The binder covered a broad, mostly helical surface of the TipAS antibiotic-recognition domain-containing protein from Coriobacteriia, where aromatic and aliphatic side chains lay among charged ones. The binder itself was a 69-residue miniprotein with four helices.

Target sequence: MKPQDAFEQLKREGLEGFEREYGQEARERYGDAAIEQANQRMMALTKDEWDAKELLEESIKVQLRLAMATGDPASAESNELARMHERWIAIHWGPVMRRRHI

Starting binder: MKTKKELAKELLKKMAKPIPDAEDIIDEAFEKLEDPSELSEEAIAEVRKAFVILNGPNGSPEIADELFK

Predicted structure:
Amino acid sequence: MKPQDAFEQLKREGLEGFEREYGQEARERYGDAAIEQANQRMMALTKDEWDAKELLEESIKVQLRLAMATGDPASAESNELARMHERWIAIHWGPVMRRRHI
Amino acid sequence: MKTKKELAKELLKKMAKPIPDAEDIIDEAFEKLEDPSELSEEAIAEVRKAFVILNGPNGSPEIADELFK
């Protein structure tokens, strides 16, 4: 198996796992079109983009622990967590994942 | 100082603010808790599921687990 084929298979296996475990509820909540768009965005990630996504994910775990340790959801640590997670959402859901009412 | 459970709920809502209907999903997960001061394995599983649904395909349930370490 060529390296590019292995990367594409890794992404496909991840998507298949998500669909198997959470897909029905996610589609009921957000609609089939939104989930299919998110899947397409995931499959379109290059290896470099994927690695950056994984690094951001690990950074979010660290930041969440720091925010929890403050005991304060209004702390600077908690505000940074929200900014980091907003970047994470933008990878998977695209720019249209905002609350419908403002 | 808020309890650990209250802090976790507040942080999840803060993280999910850009996502449509996120507050409802988080509230639903936390309503299944029998004791607001305890985080049972069942409660953790519900919060994990809610977090993955909120983040979409390939969401990382391990991020939710950090709330309870």

All structures were computed, as was every judgement of whether an edit strengthened, weakened or preserved binding; nothing was measured. Each design was made from and compared with the parent, meaning the best design up to that point.

## Design 1: p.Ala16Asn

Ala16, in the binder's first helix, had no steady contact with the target. The predicted effect of p.Ala16Asn was positive, and this design became the parent. Asn16 only grazed target His85 and Ile89, while binder Glu62 lost its salt bridge to target Lys61, so the contacts offered no clear explanation.

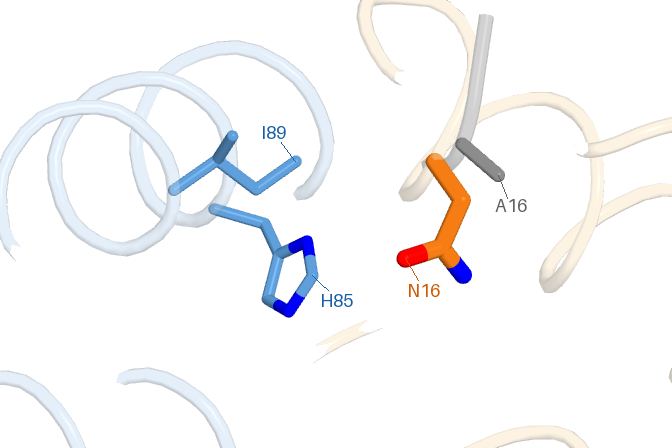
The p.Ala16Asn edit beside target His85 and Ile89, with the old side chain in gray, the new one in orange and target residues in blue. These views use one predicted model apiece and draw its polar contacts as dashes; some don't hold up in repeat predictions, and the text doesn't count them.

## Design 2: p.Phe51Tyr

The edit p.Phe51Tyr added a hydroxyl to a ring in the binder's third helix that rested against target His85. Its predicted effect was positive, and it was carried forward. Tyr51 kept the packing and also hydrogen-bonded to His85, suggesting that the hydroxyl found a polar partner without disturbing the ring's fit.

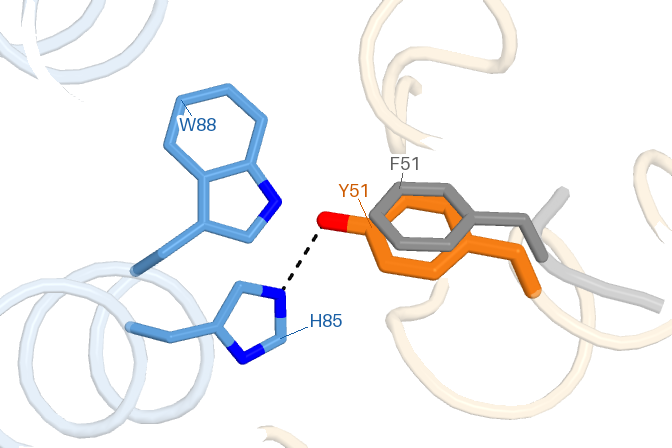
The p.Phe51Tyr edit with target His85 and Trp88.

## Design 3: p.Pro57Ile

Pro57, in the loop after the binder's third helix, lay against target Phe18, Ala38 and Asn39 and made a backbone hydrogen bond to His92. For p.Pro57Ile, the predicted effect was strongly negative. The binder could no longer be placed on the target with confidence. Proline restricts the backbone, so its removal may have cost the loop its shape.

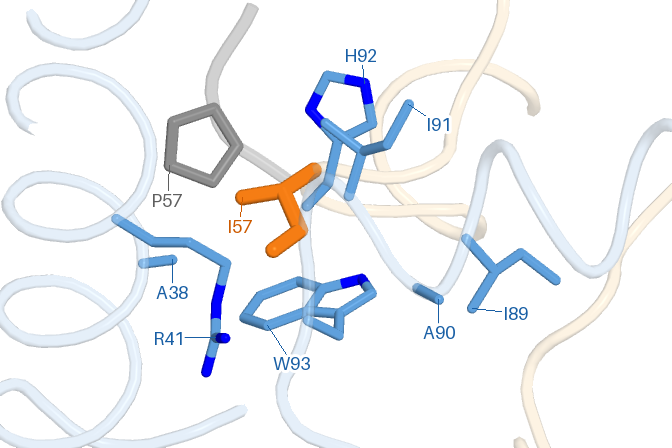
The p.Pro57Ile design laid onto the parent's pose, near target Ala38, His92 and Trp93.

## Design 4: p.Glu66Asn

In the binder's fourth helix, p.Glu66Asn replaced a glutamate that touched target Lys61 and Leu64 and formed a salt bridge with Arg65. The predicted effect was negative and large, and no reliable pose emerged. Asparagine is shorter, uncharged and less suited to a helix, any of which could have mattered beside this basic patch.

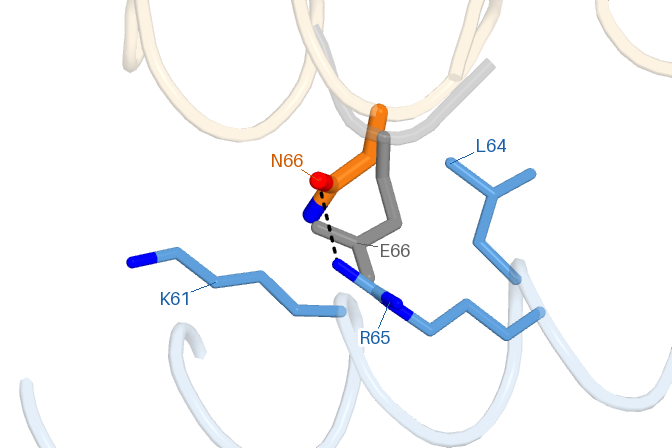
The p.Glu66Asn edit with target Lys61, Leu64 and Arg65.

## Design 5: p.Lys14Glu

Lys14 of the binder's first helix contacted target Ser78, Asn79 and Ala82, hydrogen-bonding to Asn79 and the backbone of Pro73. Reversing its charge with p.Lys14Glu had a strongly negative predicted effect. The pose was too uncertain to read, but glutamate cannot donate hydrogen bonds to carbonyl oxygens as lysine does, which was a plausible cause.

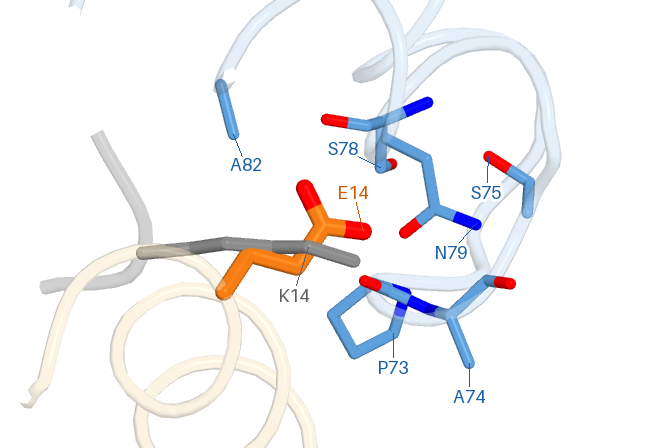
The p.Lys14Glu design laid onto the parent's pose, near target Pro73, Ser78, Asn79 and Ala82.

## Design 6: p.Val52Ile

The edit p.Val52Ile enlarged a residue of the binder's third helix that sat against target Phe18 and Tyr22. The predicted effect was neutral, and the parent was retained. Ile52 met the same rings, so its extra carbon apparently added little to an already adequate hydrophobic contact.

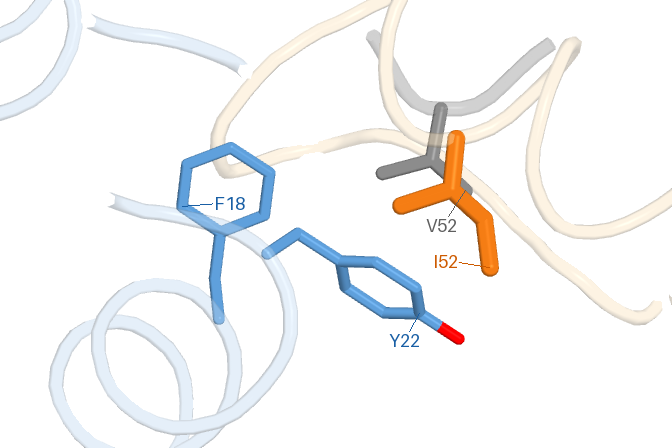
The p.Val52Ile edit with target Phe18 and Tyr22.

## Design 7: p.Lys2Arg, p.Glu28Gln and p.Val52Leu

This design combined p.Lys2Arg near the binder's N terminus, p.Glu28Gln in its second helix and p.Val52Leu in its third. Lys2 had touched target Pro73, Glu28 had brushed target Arg29, and Val52 had met target Phe18 and Tyr22. Together the edits had a neutral predicted effect, and none was kept.

Arg2 had no steady contact, Gln28 still brushed Arg29, and Leu52 reached Tyr22 but not Phe18. Each edit may have been tolerated, or their effects may have cancelled.

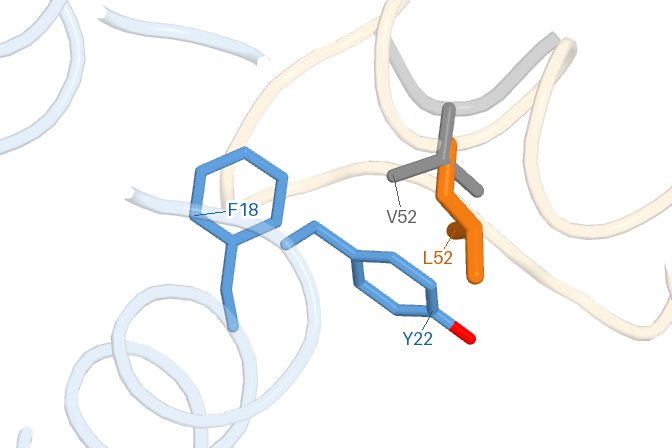
The p.Val52Leu edit with target Phe18 and Tyr22.

## Design 8: p.Pro57Gln

With p.Pro57Gln, a flexible polar residue replaced the binder's loop proline next to target Phe18, Ala38, Asn39 and His92. A strongly negative predicted effect followed, with no trustworthy pose. Since hydrophobic isoleucine had also fared badly, proline's compact ring and constrained backbone probably mattered more than polarity.

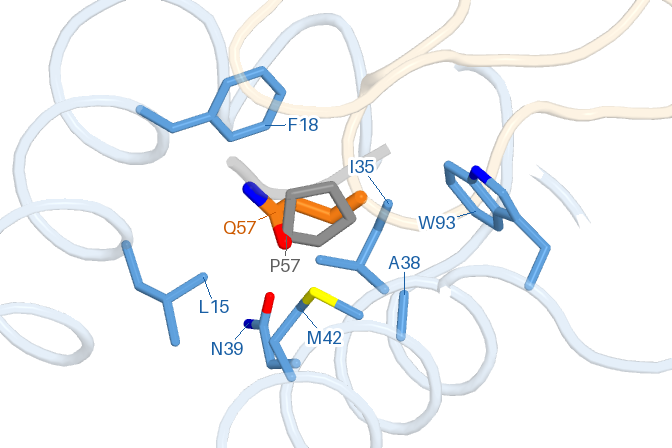
The p.Pro57Gln edit among target residues including Phe18, Ala38 and Asn39.

## Design 9: p.Ile19Val, p.Lys49Arg and p.Asn58Phe

Here p.Ile19Val shortened a residue in the loop after the binder's first helix that touched target Ile89 and Trp93. In the third helix, p.Lys49Arg replaced a lysine that lay on target Tyr22 and paired with Glu25. In the following loop, p.Asn58Phe replaced an asparagine that contacted target Met42. The combined predicted effect was positive, and all three edits entered the parent.

Val19 kept only Ile89, and Arg49 kept the lysine's partners. Phe58 spread across target Lys11, Gly14, Leu15, Met42 and Trp50 and made a backbone hydrogen bond to His92. Filling this largely nonpolar pocket plausibly helped, although this design alone could not apportion the gain.

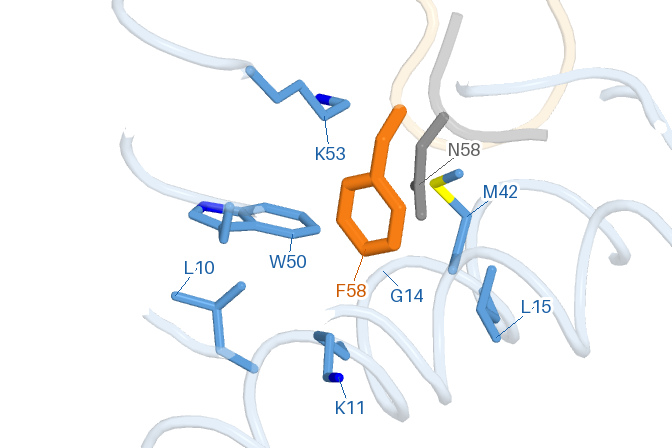
The p.Asn58Phe edit among target residues including Lys11, Gly14, Leu15, Met42 and Trp50.

## Design 10: p.Phe30Leu

Phe30, in the binder's second helix, made no lasting contact with the target. The predicted effect of p.Phe30Leu was strongly negative. Leu30 made none either, but binder Tyr51 lost a hydrogen bond to target Trp88 that was present in the parent. The phenyl ring may have supported the binder's own fold and so positioned the interface indirectly.

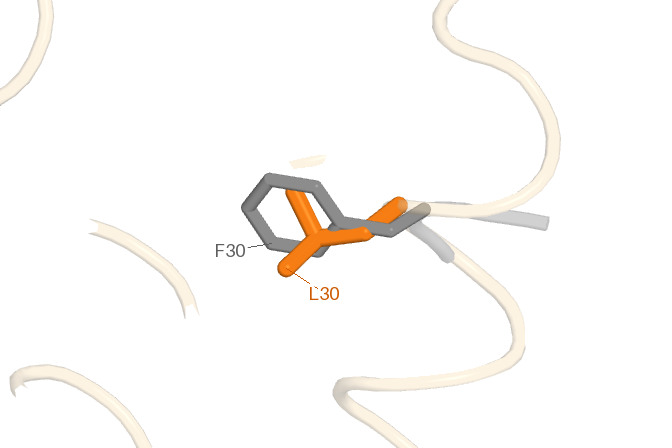
The p.Phe30Leu edit, with no target residue near enough to be drawn.

## Design 11: p.Val52Ser

The edit p.Val52Ser put a small polar residue where the binder's valine met target Phe18 and Tyr22. Its predicted effect was negative by a wide margin. Ser52 touched only Tyr22, and binder Phe58 lost its backbone bond to target His92. Leucine had also lacked the Phe18 contact in a neutral design, so the loss of hydrophobic bulk seemed the likelier cause.

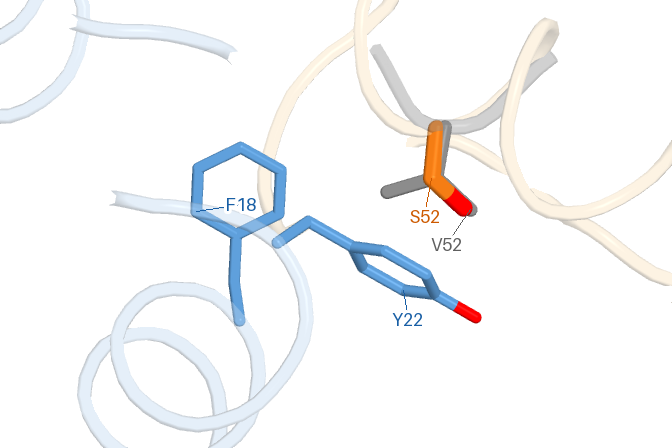
The p.Val52Ser edit with target Phe18 and Tyr22.

## Design 12: p.Leu7Val

Leu7, in the binder's first helix, nestled against target Met68, Gly71 and Pro73. Shortening it through p.Leu7Val had a negative predicted effect. Val7 retained Met68 and Gly71 but fell short of Pro73. The reduced reach, perhaps with valine's weaker preference for helices, could account for the result.

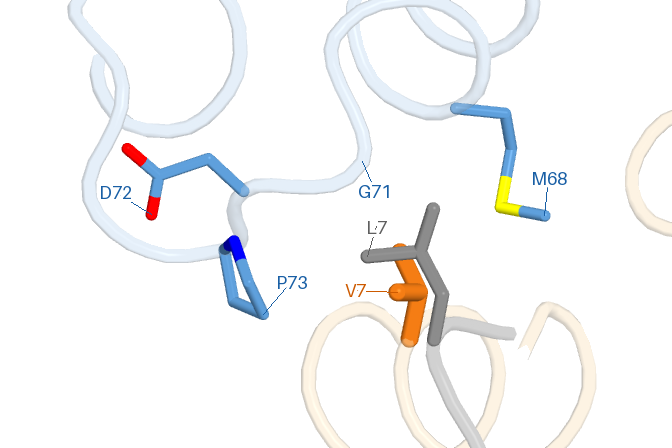
The p.Leu7Val edit with target Met68, Gly71, Asp72 and Pro73.

## Design 13: p.Glu34Lys

In the loop after the binder's second helix, p.Glu34Lys reversed the charge of a residue with no steady target partner. The predicted effect was negative. Lys34 also stayed clear of the target, so direct contacts did not explain the outcome; altered electrostatics within the binder was one possibility.

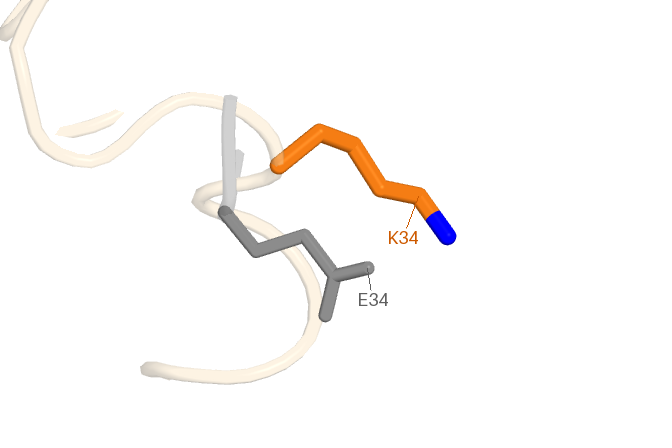
The p.Glu34Lys edit, with no target residue close enough to appear.

## Design 14: p.Arg49Lys

Binder Arg49 lay against target Tyr22 and formed a salt bridge with Glu25, and p.Arg49Lys restored the starting residue. This reversion had a strongly negative predicted effect. Lys49 kept both partners, although nearby binder Ile53 lost touch with Tyr22. The comparison isolated arginine as important to the parent, perhaps because its broad, flat guanidinium group suited an adjacent ring and carboxylate better than an amine did.

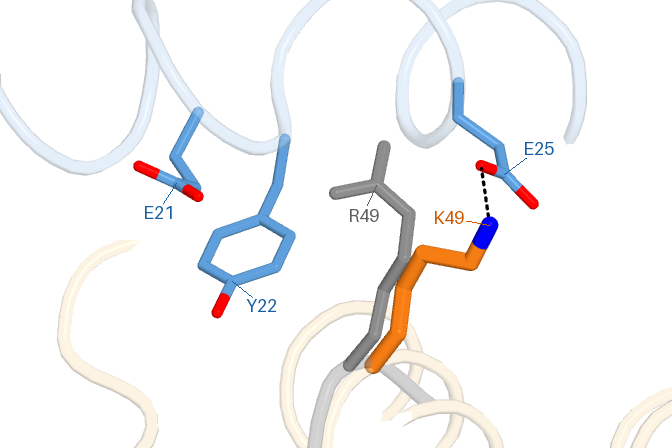
The p.Arg49Lys edit with target Glu21, Tyr22 and Glu25.

## Design 15: p.Phe58Tyr

The edit p.Phe58Tyr added a hydroxyl to the binder ring lodged among target Lys11, Gly14, Leu15, Met42 and Trp50. The predicted effect was large and negative. Tyr58 kept those neighbours and hydrogen-bonded to the backbone of Lys11 and Leu15, but lost its own backbone bond to target His92. Accommodating the hydroxyl may have shifted the loop, or cost more in desolvation than the new bonds repaid.

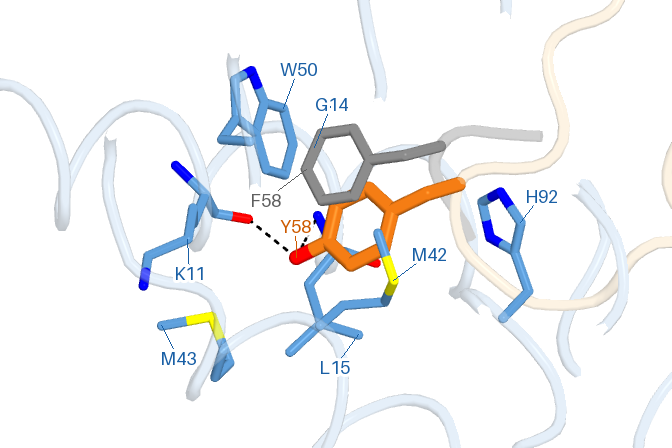
The p.Phe58Tyr edit among target residues including Lys11, Leu15, Met42, Trp50 and His92.

## Design 16: p.Lys4Arg, p.Phe30Leu and p.Val52Ser

This design joined p.Lys4Arg, in the binder's first helix, to p.Phe30Leu and p.Val52Ser. Lys4 had touched target Met68, Phe30 had lacked a steady target partner, and Val52 had met target Phe18 and Tyr22. Overall, the predicted effect was strongly negative.

Arg4 stayed on Met68, Leu30 remained off the target, and Ser52 kept only Tyr22. The latter two edits had each been very unfavorable alone and probably sufficed here, leaving the role of Arg4 unresolved.

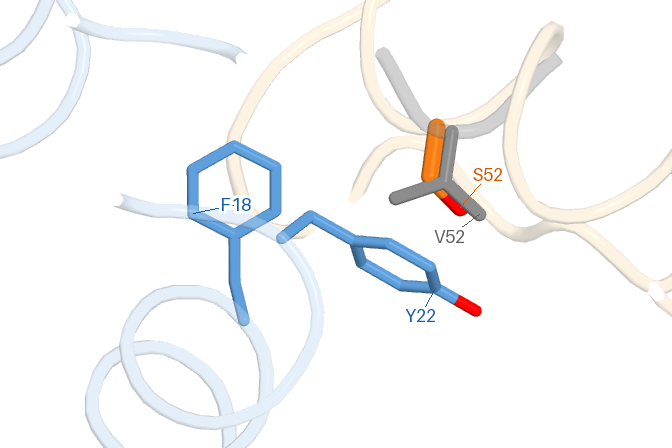
The p.Val52Ser edit of this combination, beside target Phe18 and Tyr22.

## Design 17: p.Leu7Val, p.Phe30Leu and p.Gly56Pro

Here p.Leu7Val and p.Phe30Leu accompanied p.Gly56Pro, in the loop after the binder's third helix. Leu7 had contacted target Met68, Gly71 and Pro73, Phe30 had stood apart from the interface, and Gly56 had only skimmed target Phe18 and Trp93. The set had a negative predicted effect.

Val7 again lost Pro73 and Leu30 gained no partner, whereas Pro56 settled against target Phe18, Ile35 and Trp93. The setback was smaller than with p.Phe30Leu alone, which could reflect compensation by the new packing, but the proline was never tested separately.

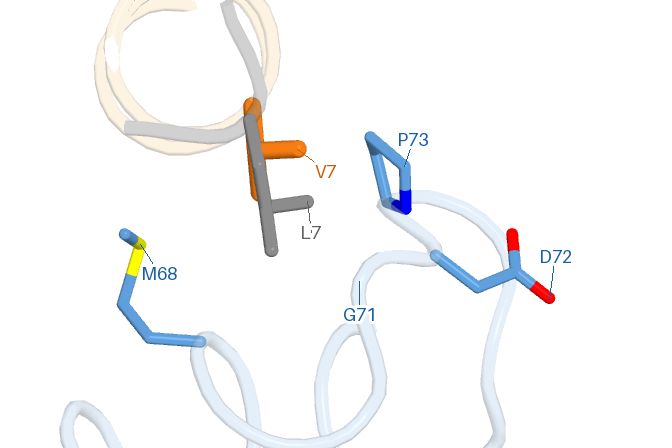
The p.Leu7Val edit of this combination, beside target Met68, Gly71, Asp72 and Pro73.

## Design 18: p.Ala8Leu

Ala8, in the binder's first helix, made only glancing contact with target Met68. For p.Ala8Leu, the predicted effect was strongly negative. Leu8 pressed against Met68, but binder Leu11 lost target Ala67, and binder Lys14 lost its bond to the backbone of target Pro73. The larger side chain may have nudged the helix out of position.

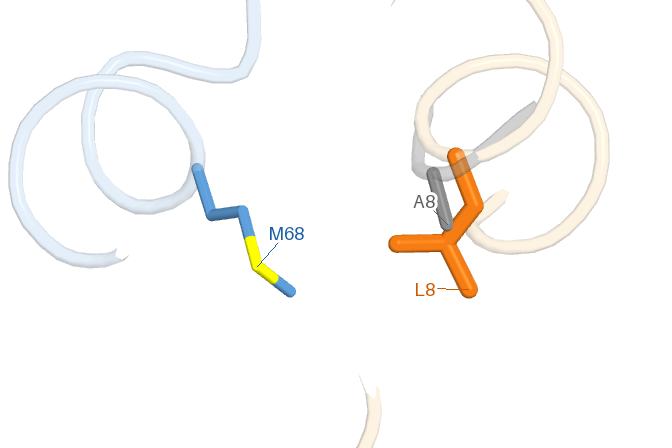
The p.Ala8Leu edit with target Met68.

## The final design

Design 9 was the best overall, carrying p.Ala16Asn, p.Ile19Val, p.Lys49Arg, p.Phe51Tyr and p.Asn58Phe. Relative to the starting binder, their predicted effect was strongly positive, and the interface was modelled with confidence.

Final binder: MKTKKELAKELLKKMNKPVPDAEDIIDEAFEKLEDPSELSEEAIAEVRRAYVILNGPFGSPEIADELFK

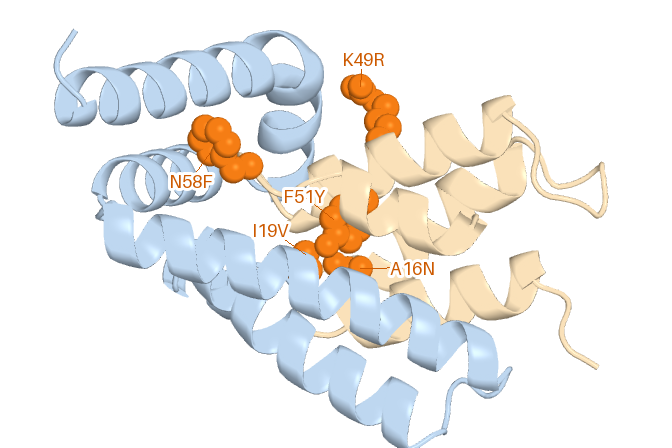
The whole final complex, with the target in pale blue, the binder in pale orange and side chains that differ from the start as orange spheres.

## What the predictions favored

In the binder's third helix, the predictions favored arginine over lysine at position 49, against target Tyr22 and Glu25, and tyrosine at 51, hydrogen-bonded to target His85 and Trp88. Position 52 called for an aliphatic side chain such as valine or isoleucine. In the next loop they favored proline at 57 and phenylalanine at 58, the latter in the pocket lined by target Leu15, Met42 and Trp50.

In the outer helices, they favored leucine at 7 reaching target Pro73, a small residue at 8, lysine at 14 donating hydrogen bonds to target Pro73 and Asn79, and glutamate at 66 opposite target Arg65. Asparagine was preferred to alanine at 16 for unclear reasons.

The predictions argued against serine at binder position 52, replacing Pro57, adding a hydroxyl at 58, and removing or reversing the charges at 66 and 14, respectively. Extra contacts did not guarantee better predicted binding, and residues away from the target were not automatically free to change, since binder Phe30 and Glu34 were both preferred to their replacements.